Fitting a nanobody to a DUF503 protein

The nanobody covers a surface made mostly of beta strands, with hydrophobic and charged side chains side by side, on a DUF503 domain-containing protein from Calditrichota. Nobody has measured binding here: all structures and outcomes come from a predictive model.

Target sequence: MKMTVGLLAIEIIIPQSGSLKDKRMVINHIKDRLQGKFNVSVAEVGYQEKWQRAQVAIAQVSADRNYVEKTLHKIFRLSDDEHQFEIITYEFEYI

Starting nanobody: QVQLQESGGGLVQAGGSLRLSCAASGNISAINNVGWYRQAPGKEREFVAAIRDGDRTFYADSVKGRFTISRDNAKNTVYLQMNSLKPEDTAVYYCASGFQKYWGQGTQVTVSS

Predicted starting complex, target first:
Amino acid sequence: MKMTVGLLAIEIIIPQSGSLKDKRMVINHIKDRLQGKFNVSVAEVGYQEKWQRAQVAIAQVSADRNYVEKTLHKIFRLSDDEHQFEIITYEFEYI
Amino acid sequence: QVQLQESGGGLVQAGGSLRLSCAASGNISAINNVGWYRQAPGKEREFVAAIRDGDRTFYADSVKGRFTISRDNAKNTVYLQMNSLKPEDTAVYYCASGFQKYWGQGTQVTVSS
């Protein structure tokens, strides 16, 4: 079986968030935007209790590794351009 | 495989300065994406500062204006310059790379009044 699983993990700081509700709105916005434009899975995977921090993971599977790499890099650029949060660290992984 | 080693910690009086180093060995790209974290007794480990590609830097509010993160690619090392130190800065300081996949063993910083 030939396939690639790509993972993009990001840690973000949300300076304008003053509550878990504020964070949820920011997270839901980026999740909806990414899932609406790309065939990917997106989840908050860390710091769920923190008002101003989150870890978010984005995953895609395909038979074409170049397609997965291109998709995840485009997602990173879109996320890095978001005004509501700052990406402070990240990692790409391909399995 | 990446190994990270912190150094530069010690005892300093309030108002003083220290420079921490995070030296990476192994993959040279290990310092493209490095964060400093600290843990005080009885508290959770907390974010202090990070440096990304393109020398973009980020700071926790509690250290902004007092701490400066920088990188020397030739030495494969990331620095944390800590000025105007306060007793509440007392902690073990850790550097981390690769979305916190790799951690150093930590260096103690103690700020006395």

Numbering runs sequentially along each chain, without an antibody scheme. Initially, the binder touches the target through Asn33 in CDR1; Arg52, Asp53, Arg56 and Phe58 in CDR2; Phe99 and Gln100 in CDR3; and framework Glu44 and Phe47. Each round alters the best design so far, called the reference, and is compared with it.

Q: In round 1, CDR3 takes two substitutions, Phe99 to Val and Gln100 to Arg. What happens?

A: The pair scores above the start and becomes the reference. Val99 keeps most of the old packing and adds backbone hydrogen bonds to target Gln55 and Glu91. Gln100 hydrogen-bonds to target Glu11, whereas Arg100 forms salt bridges with target Glu91 and Glu93, plus a backbone bond to Glu91. Binder Lys101 now pairs with target Glu11. This round alone cannot divide the credit.

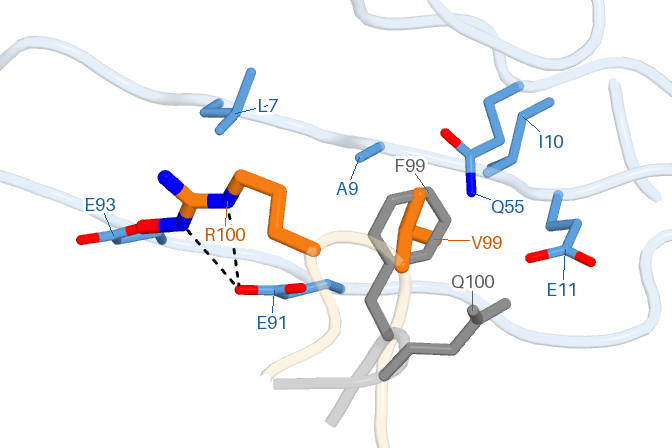
Phe99 to Val and Gln100 to Arg, old side chains gray and new orange, with target residues including Glu11, Gln55, Glu91 and Glu93 in blue. The close-ups each come from a single predicted structure, whose polar contacts are dashed; the description keeps to bonds found in a majority of the models.

Q: How does Arg56 to Phe, in CDR2, fare in round 2?

A: It scores far below the reference. Arginine forms a salt bridge with target Asp80, on a helix, while the uncharged ring finds no lasting partner. Binder Lys101 also loses its bridge.

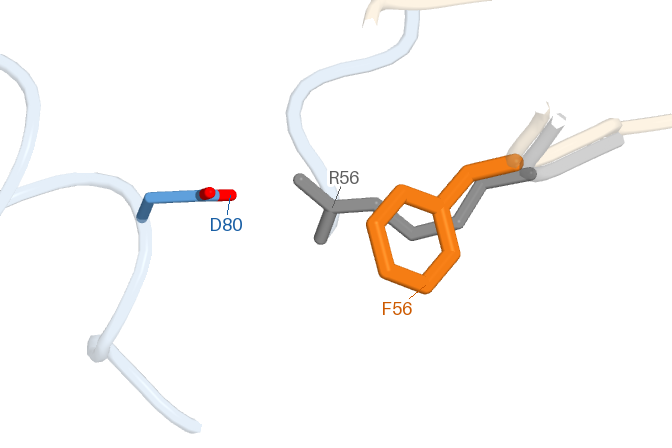
Arg56 to Phe, with target Asp80.

Q: Round 3 tries Arg56 to Ser. What follows?

A: This too lands far below the reference. The bridge to target Asp80 disappears with nothing steady in its place. Since a large ring and a small polar group both fall short, the missing charge is the likely cause.

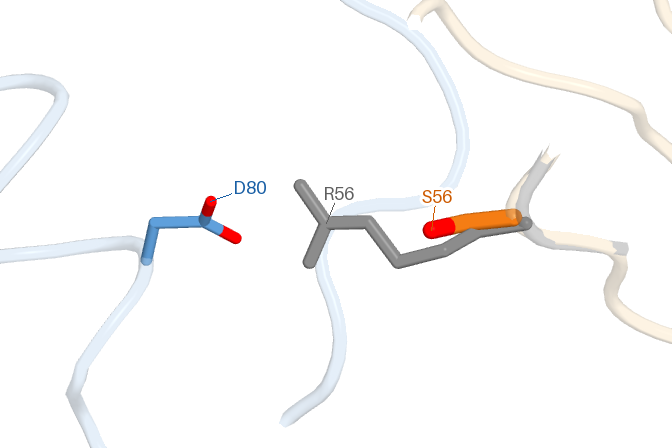
Arg56 to Ser, with target Asp80.

Q: What comes of round 4, Phe58 to His in CDR2 with Gly98 to Ile in CDR3?

A: The design scores far below the reference. His58 retains packing against target Glu86 and Ile88 and adds a hydrogen bond to Glu86. Ile98, however, loses glycine's backbone bond to target Thr89, and binder Val99 and Arg100 lose theirs to target Glu91. A displaced CDR3 is plausible, though neither substitution is isolated.

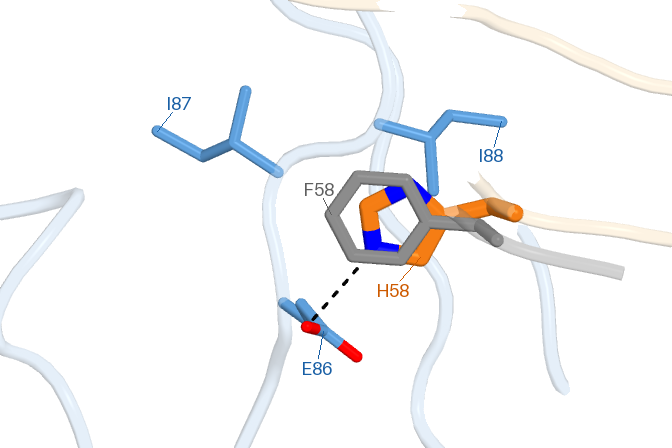
Phe58 to His, with target Glu86, Ile87 and Ile88.

Q: And Gly98 to Glu, in round 5?

A: It falls far below the reference. The model cannot place this binder reliably, so its contacts are unknown. Added bulk and a negative charge near target Glu91 may both interfere.

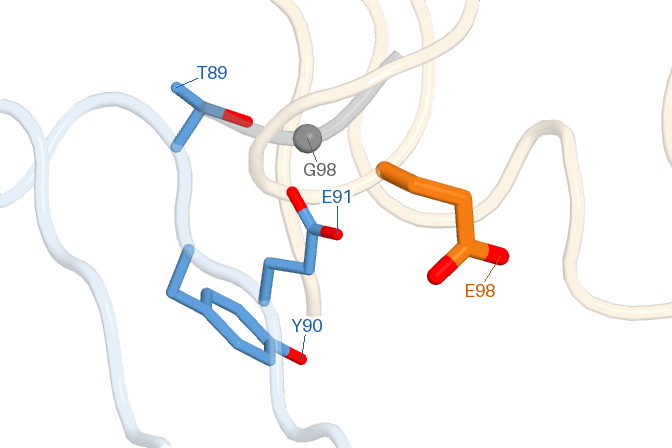
Gly98 to Glu, overlaid on the reference pose, with target Thr89, Tyr90 and Glu91.

Q: Round 6 combines Asn33 to Ile in CDR1 with Phe58 to Trp. Where does it land?

A: About level with the reference, which is retained. Ile33 still rests against target Thr89 and Tyr90 but lacks asparagine's hydrogen bonds to them. Trp58 extends the old ring's packing to target Ile13 and Ile87. A loss and a gain may cancel, or both may matter little.

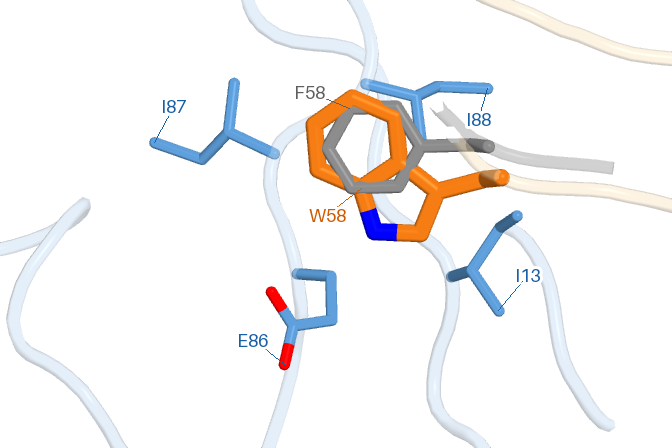
Phe58 to Trp, with target Ile13, Glu86, Ile87 and Ile88.

Q: What does Val99 to Phe, restoring the starting residue, do in round 7?

A: It puts the design far below the reference. The ring adds contact with target Glu11, but valine's backbone bonds to target Gln55 and Glu91 vanish. Binder Arg100 also loses its backbone bond and its bridge to target Glu93. Arg100 alone therefore does not account for the gain in round 1.

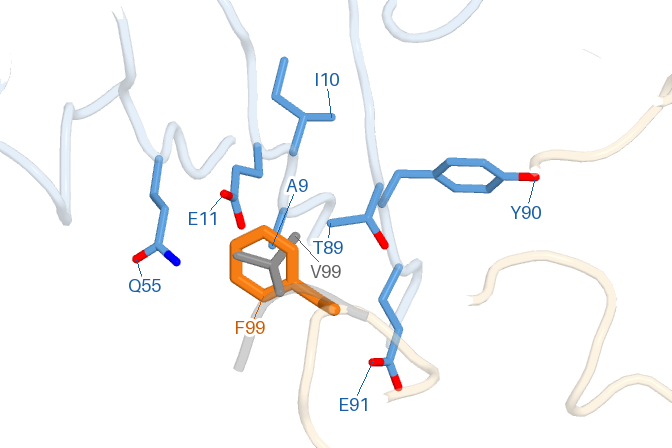
Val99 to Phe, with target residues including Glu11, Gln55 and Glu91.

Q: Round 8 changes Lys101 to Arg in CDR3. With what result?

A: The two designs score about alike, and lysine stays. Either side chain forms a salt bridge with target Glu11, suggesting that charge matters more here than shape.

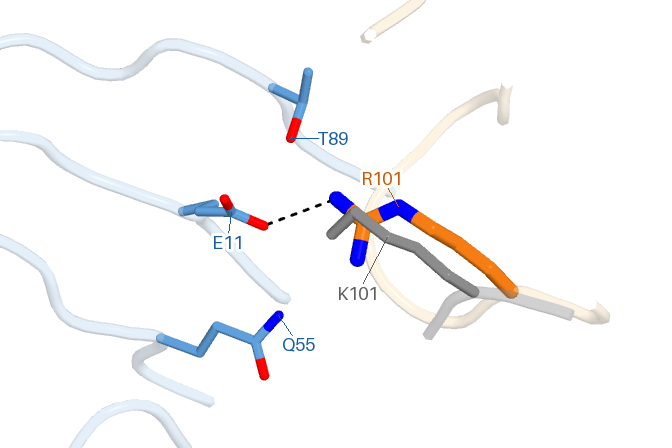
Lys101 to Arg, with target Glu11, Gln55 and Thr89.

Q: How does Gly98 to Ala do in round 9?

A: It scores far below the reference. Alanine touches target Glu91 but gives up the backbone bond to target Thr89, and binder Val99 loses its bond to Glu91. Even a methyl group seems to crowd the loop or restrict a conformation open to glycine.

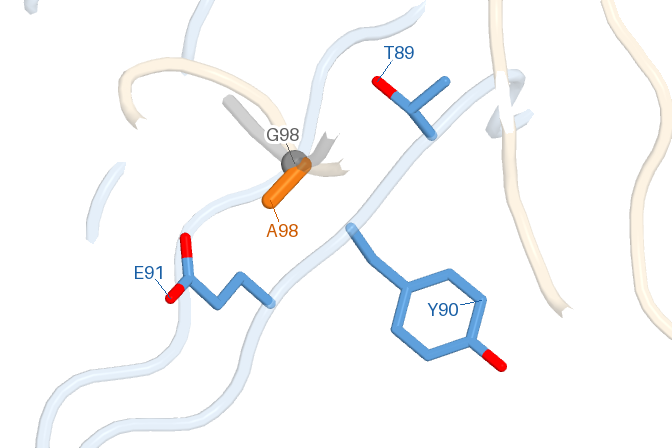
Gly98 to Ala, with target Thr89, Tyr90 and Glu91.

Q: In round 10, what is the effect of Asn33 to Gln?

A: The variant scores above the reference and replaces it. The longer amide keeps the hydrogen bonds to target Thr89 and the backbone of target Tyr90, while binder Arg100 loses a backbone bond. These contacts do not explain the gain.

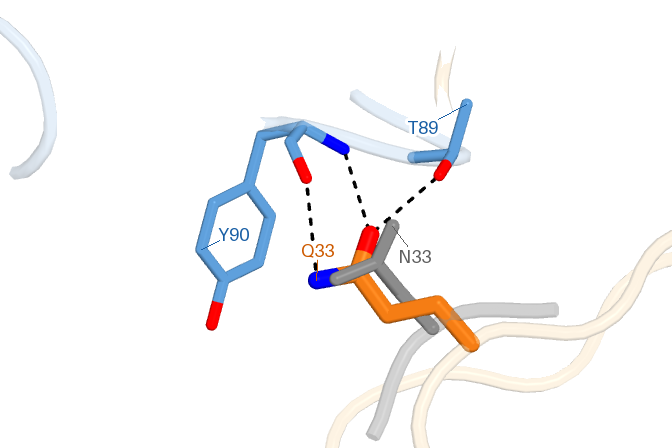
Asn33 to Gln, with target Thr89 and Tyr90.

Q: Round 11 takes Gln33 to Asp. How does it compare?

A: It drops far below the reference, and no dependable binding geometry emerges. Aspartate's side chain cannot donate hydrogen bonds as the amide does. Since isoleucine cannot either, yet is tolerated alongside Trp58, negative charge against an acidic surface is the likelier problem.

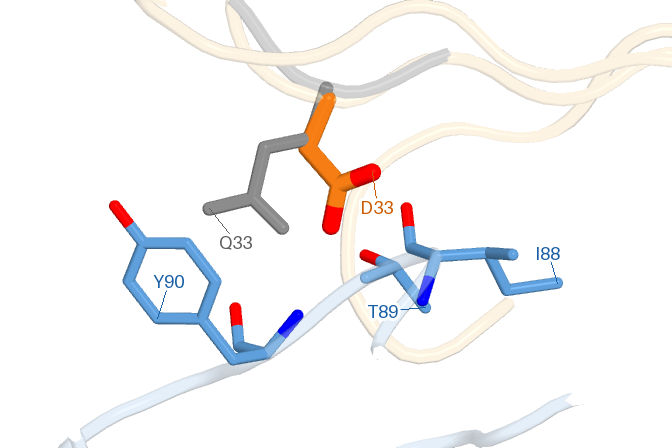
Gln33 to Asp, overlaid on the reference pose, with target Ile88, Thr89 and Tyr90.

Q: What about Gly98 to Trp in round 12?

A: The result is far below the reference. Glycine by now only grazes target Thr89, and tryptophan merely brushes target Glu91. New contacts appear elsewhere, but binder Gln33, Val99 and Lys101 lose their respective bonds to target Thr89, Gln55 and Glu11. The bulky ring probably shifts the interface.

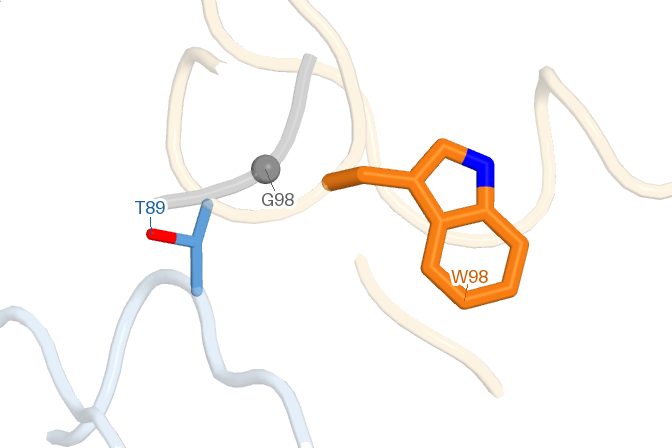
Gly98 to Trp, with target Thr89.

Q: Round 13 tries Gly98 to Ser. What happens?

A: It scores below the reference. Serine gains a hydrogen bond to target Glu91, but binder Gln33 loses its bond to target Thr89, and binder Lys101 its salt bridge. The new bond may partly offset the cost of having a side chain here.

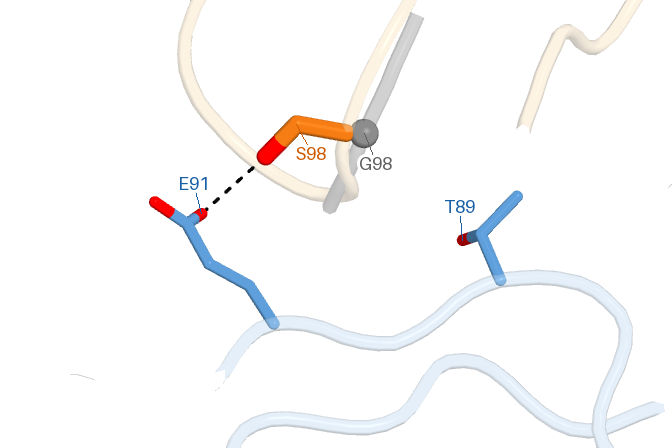
Gly98 to Ser, with target Thr89 and Glu91.

Q: Where does Lys101 to Asn leave the design in round 14?

A: Below the reference. Shorter and neutral, asparagine loses the bridge to target Glu11 and holds no persistent contact. Together with the arginine result, this points to a preference for a long, positive side chain.

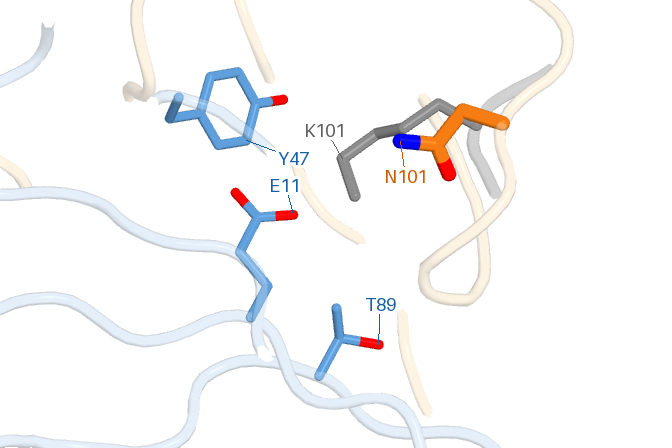
Lys101 to Asn, with target Glu11, Tyr47 and Thr89.

Q: Round 15 changes Val99 to Tyr. How does that fare?

A: It scores above the reference and is carried forward. Tyrosine keeps valine's packing against target Ala9, Ile10, Gln55, Thr89, Tyr90 and Glu91, and adds Glu11. Its backbone bond moves from target Gln55 to Thr89, and binder Arg100 gains a bridge to Glu91. Phenylalanine covers similar ground yet does poorly, so the hydroxyl or the Gln33 now present may matter; the contacts do not settle which.

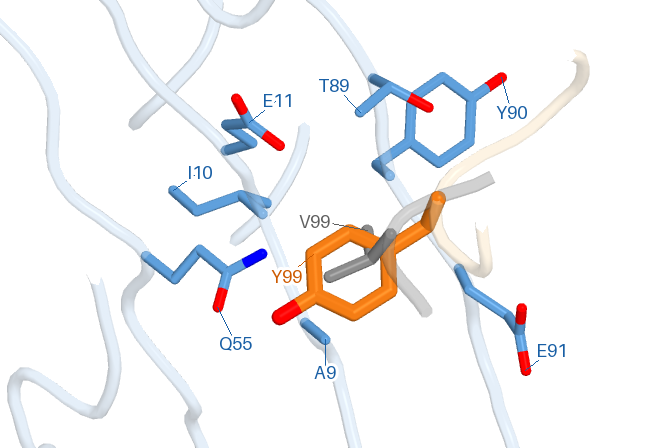
Val99 to Tyr, with target residues including Ala9, Glu11, Gln55 and Thr89.

Q: In round 16, CDR2 takes Ala50 to Leu and Arg52 to Lys. What results?

A: The pair scores far below the reference and cannot be placed with confidence. In the reference, Ala50 lightly touches target Ile88, while Arg52 lies against that residue, bridges to target Asp80 and bonds to the backbone of target Ile87. Leucine may crowd this spot, or lysine may fail to reproduce arginine's bonds.

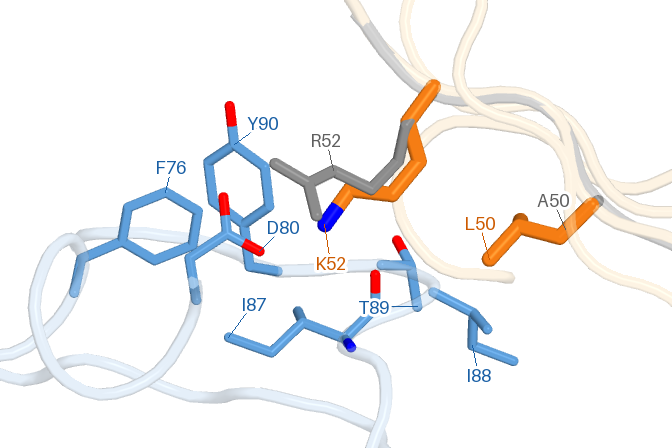
Ala50 to Leu and Arg52 to Lys, overlaid on the reference pose, with target residues including Asp80, Ile87 and Ile88.

Q: What does Asp53 to Tyr, in CDR2, do in round 17?

A: It scores below the reference. Both residues pack against target Tyr90, but only aspartate hydrogen-bonds to it, which probably accounts for the difference.

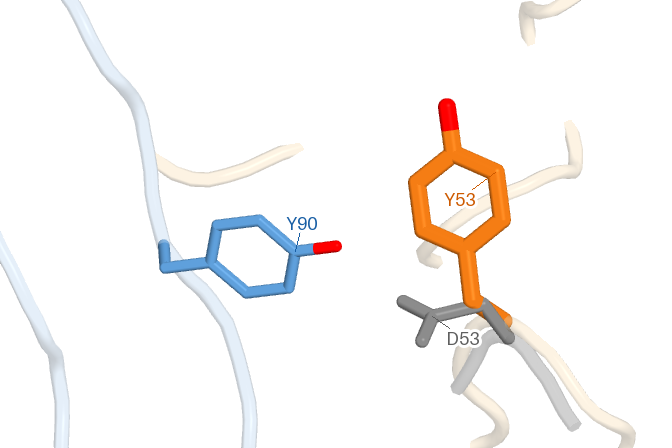
Asp53 to Tyr, with target Tyr90.

The best design comes from round 15. It carries Gln33, Tyr99 and Arg100, scores far above the start, and has a confidently predicted interface.

Final nanobody: QVQLQESGGGLVQAGGSLRLSCAASGNISAINQVGWYRQAPGKEREFVAAIRDGDRTFYADSVKGRFTISRDNAKNTVYLQMNSLKPEDTAVYYCASGYRKYWGQGTQVTVSS

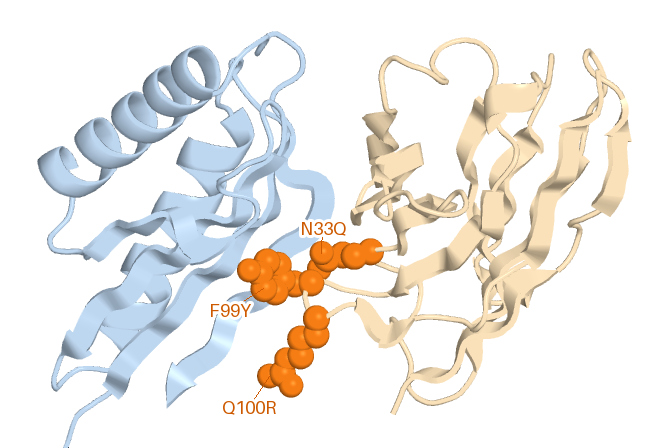
The final complex, with the target pale blue, the binder pale orange and side chains that differ from the start as orange spheres.

The predictions favor a binder that meets this target's acidic residues with positive charges: Arg52 and Arg56 at target Asp80, Arg56 also at Glu86, Arg100 at Glu91, and lysine or arginine at binder position 101 for Glu11. Binder Phe47 and Phe58 cover target Ile88, and binder Glu44 pairs with target Lys50, although the framework positions are untested.

Along target Thr89 to Glu91, predicted binding is best with glutamine at binder position 33, a hydrogen-bonding aspartate at 53, glycine at 98 and tyrosine at 99, where valine also serves. The predictions argue against any side chain at 98, aspartate at 33, phenylalanine at 99, tyrosine at 53, neutral residues at 56 or 101, and Leu50 combined with Lys52.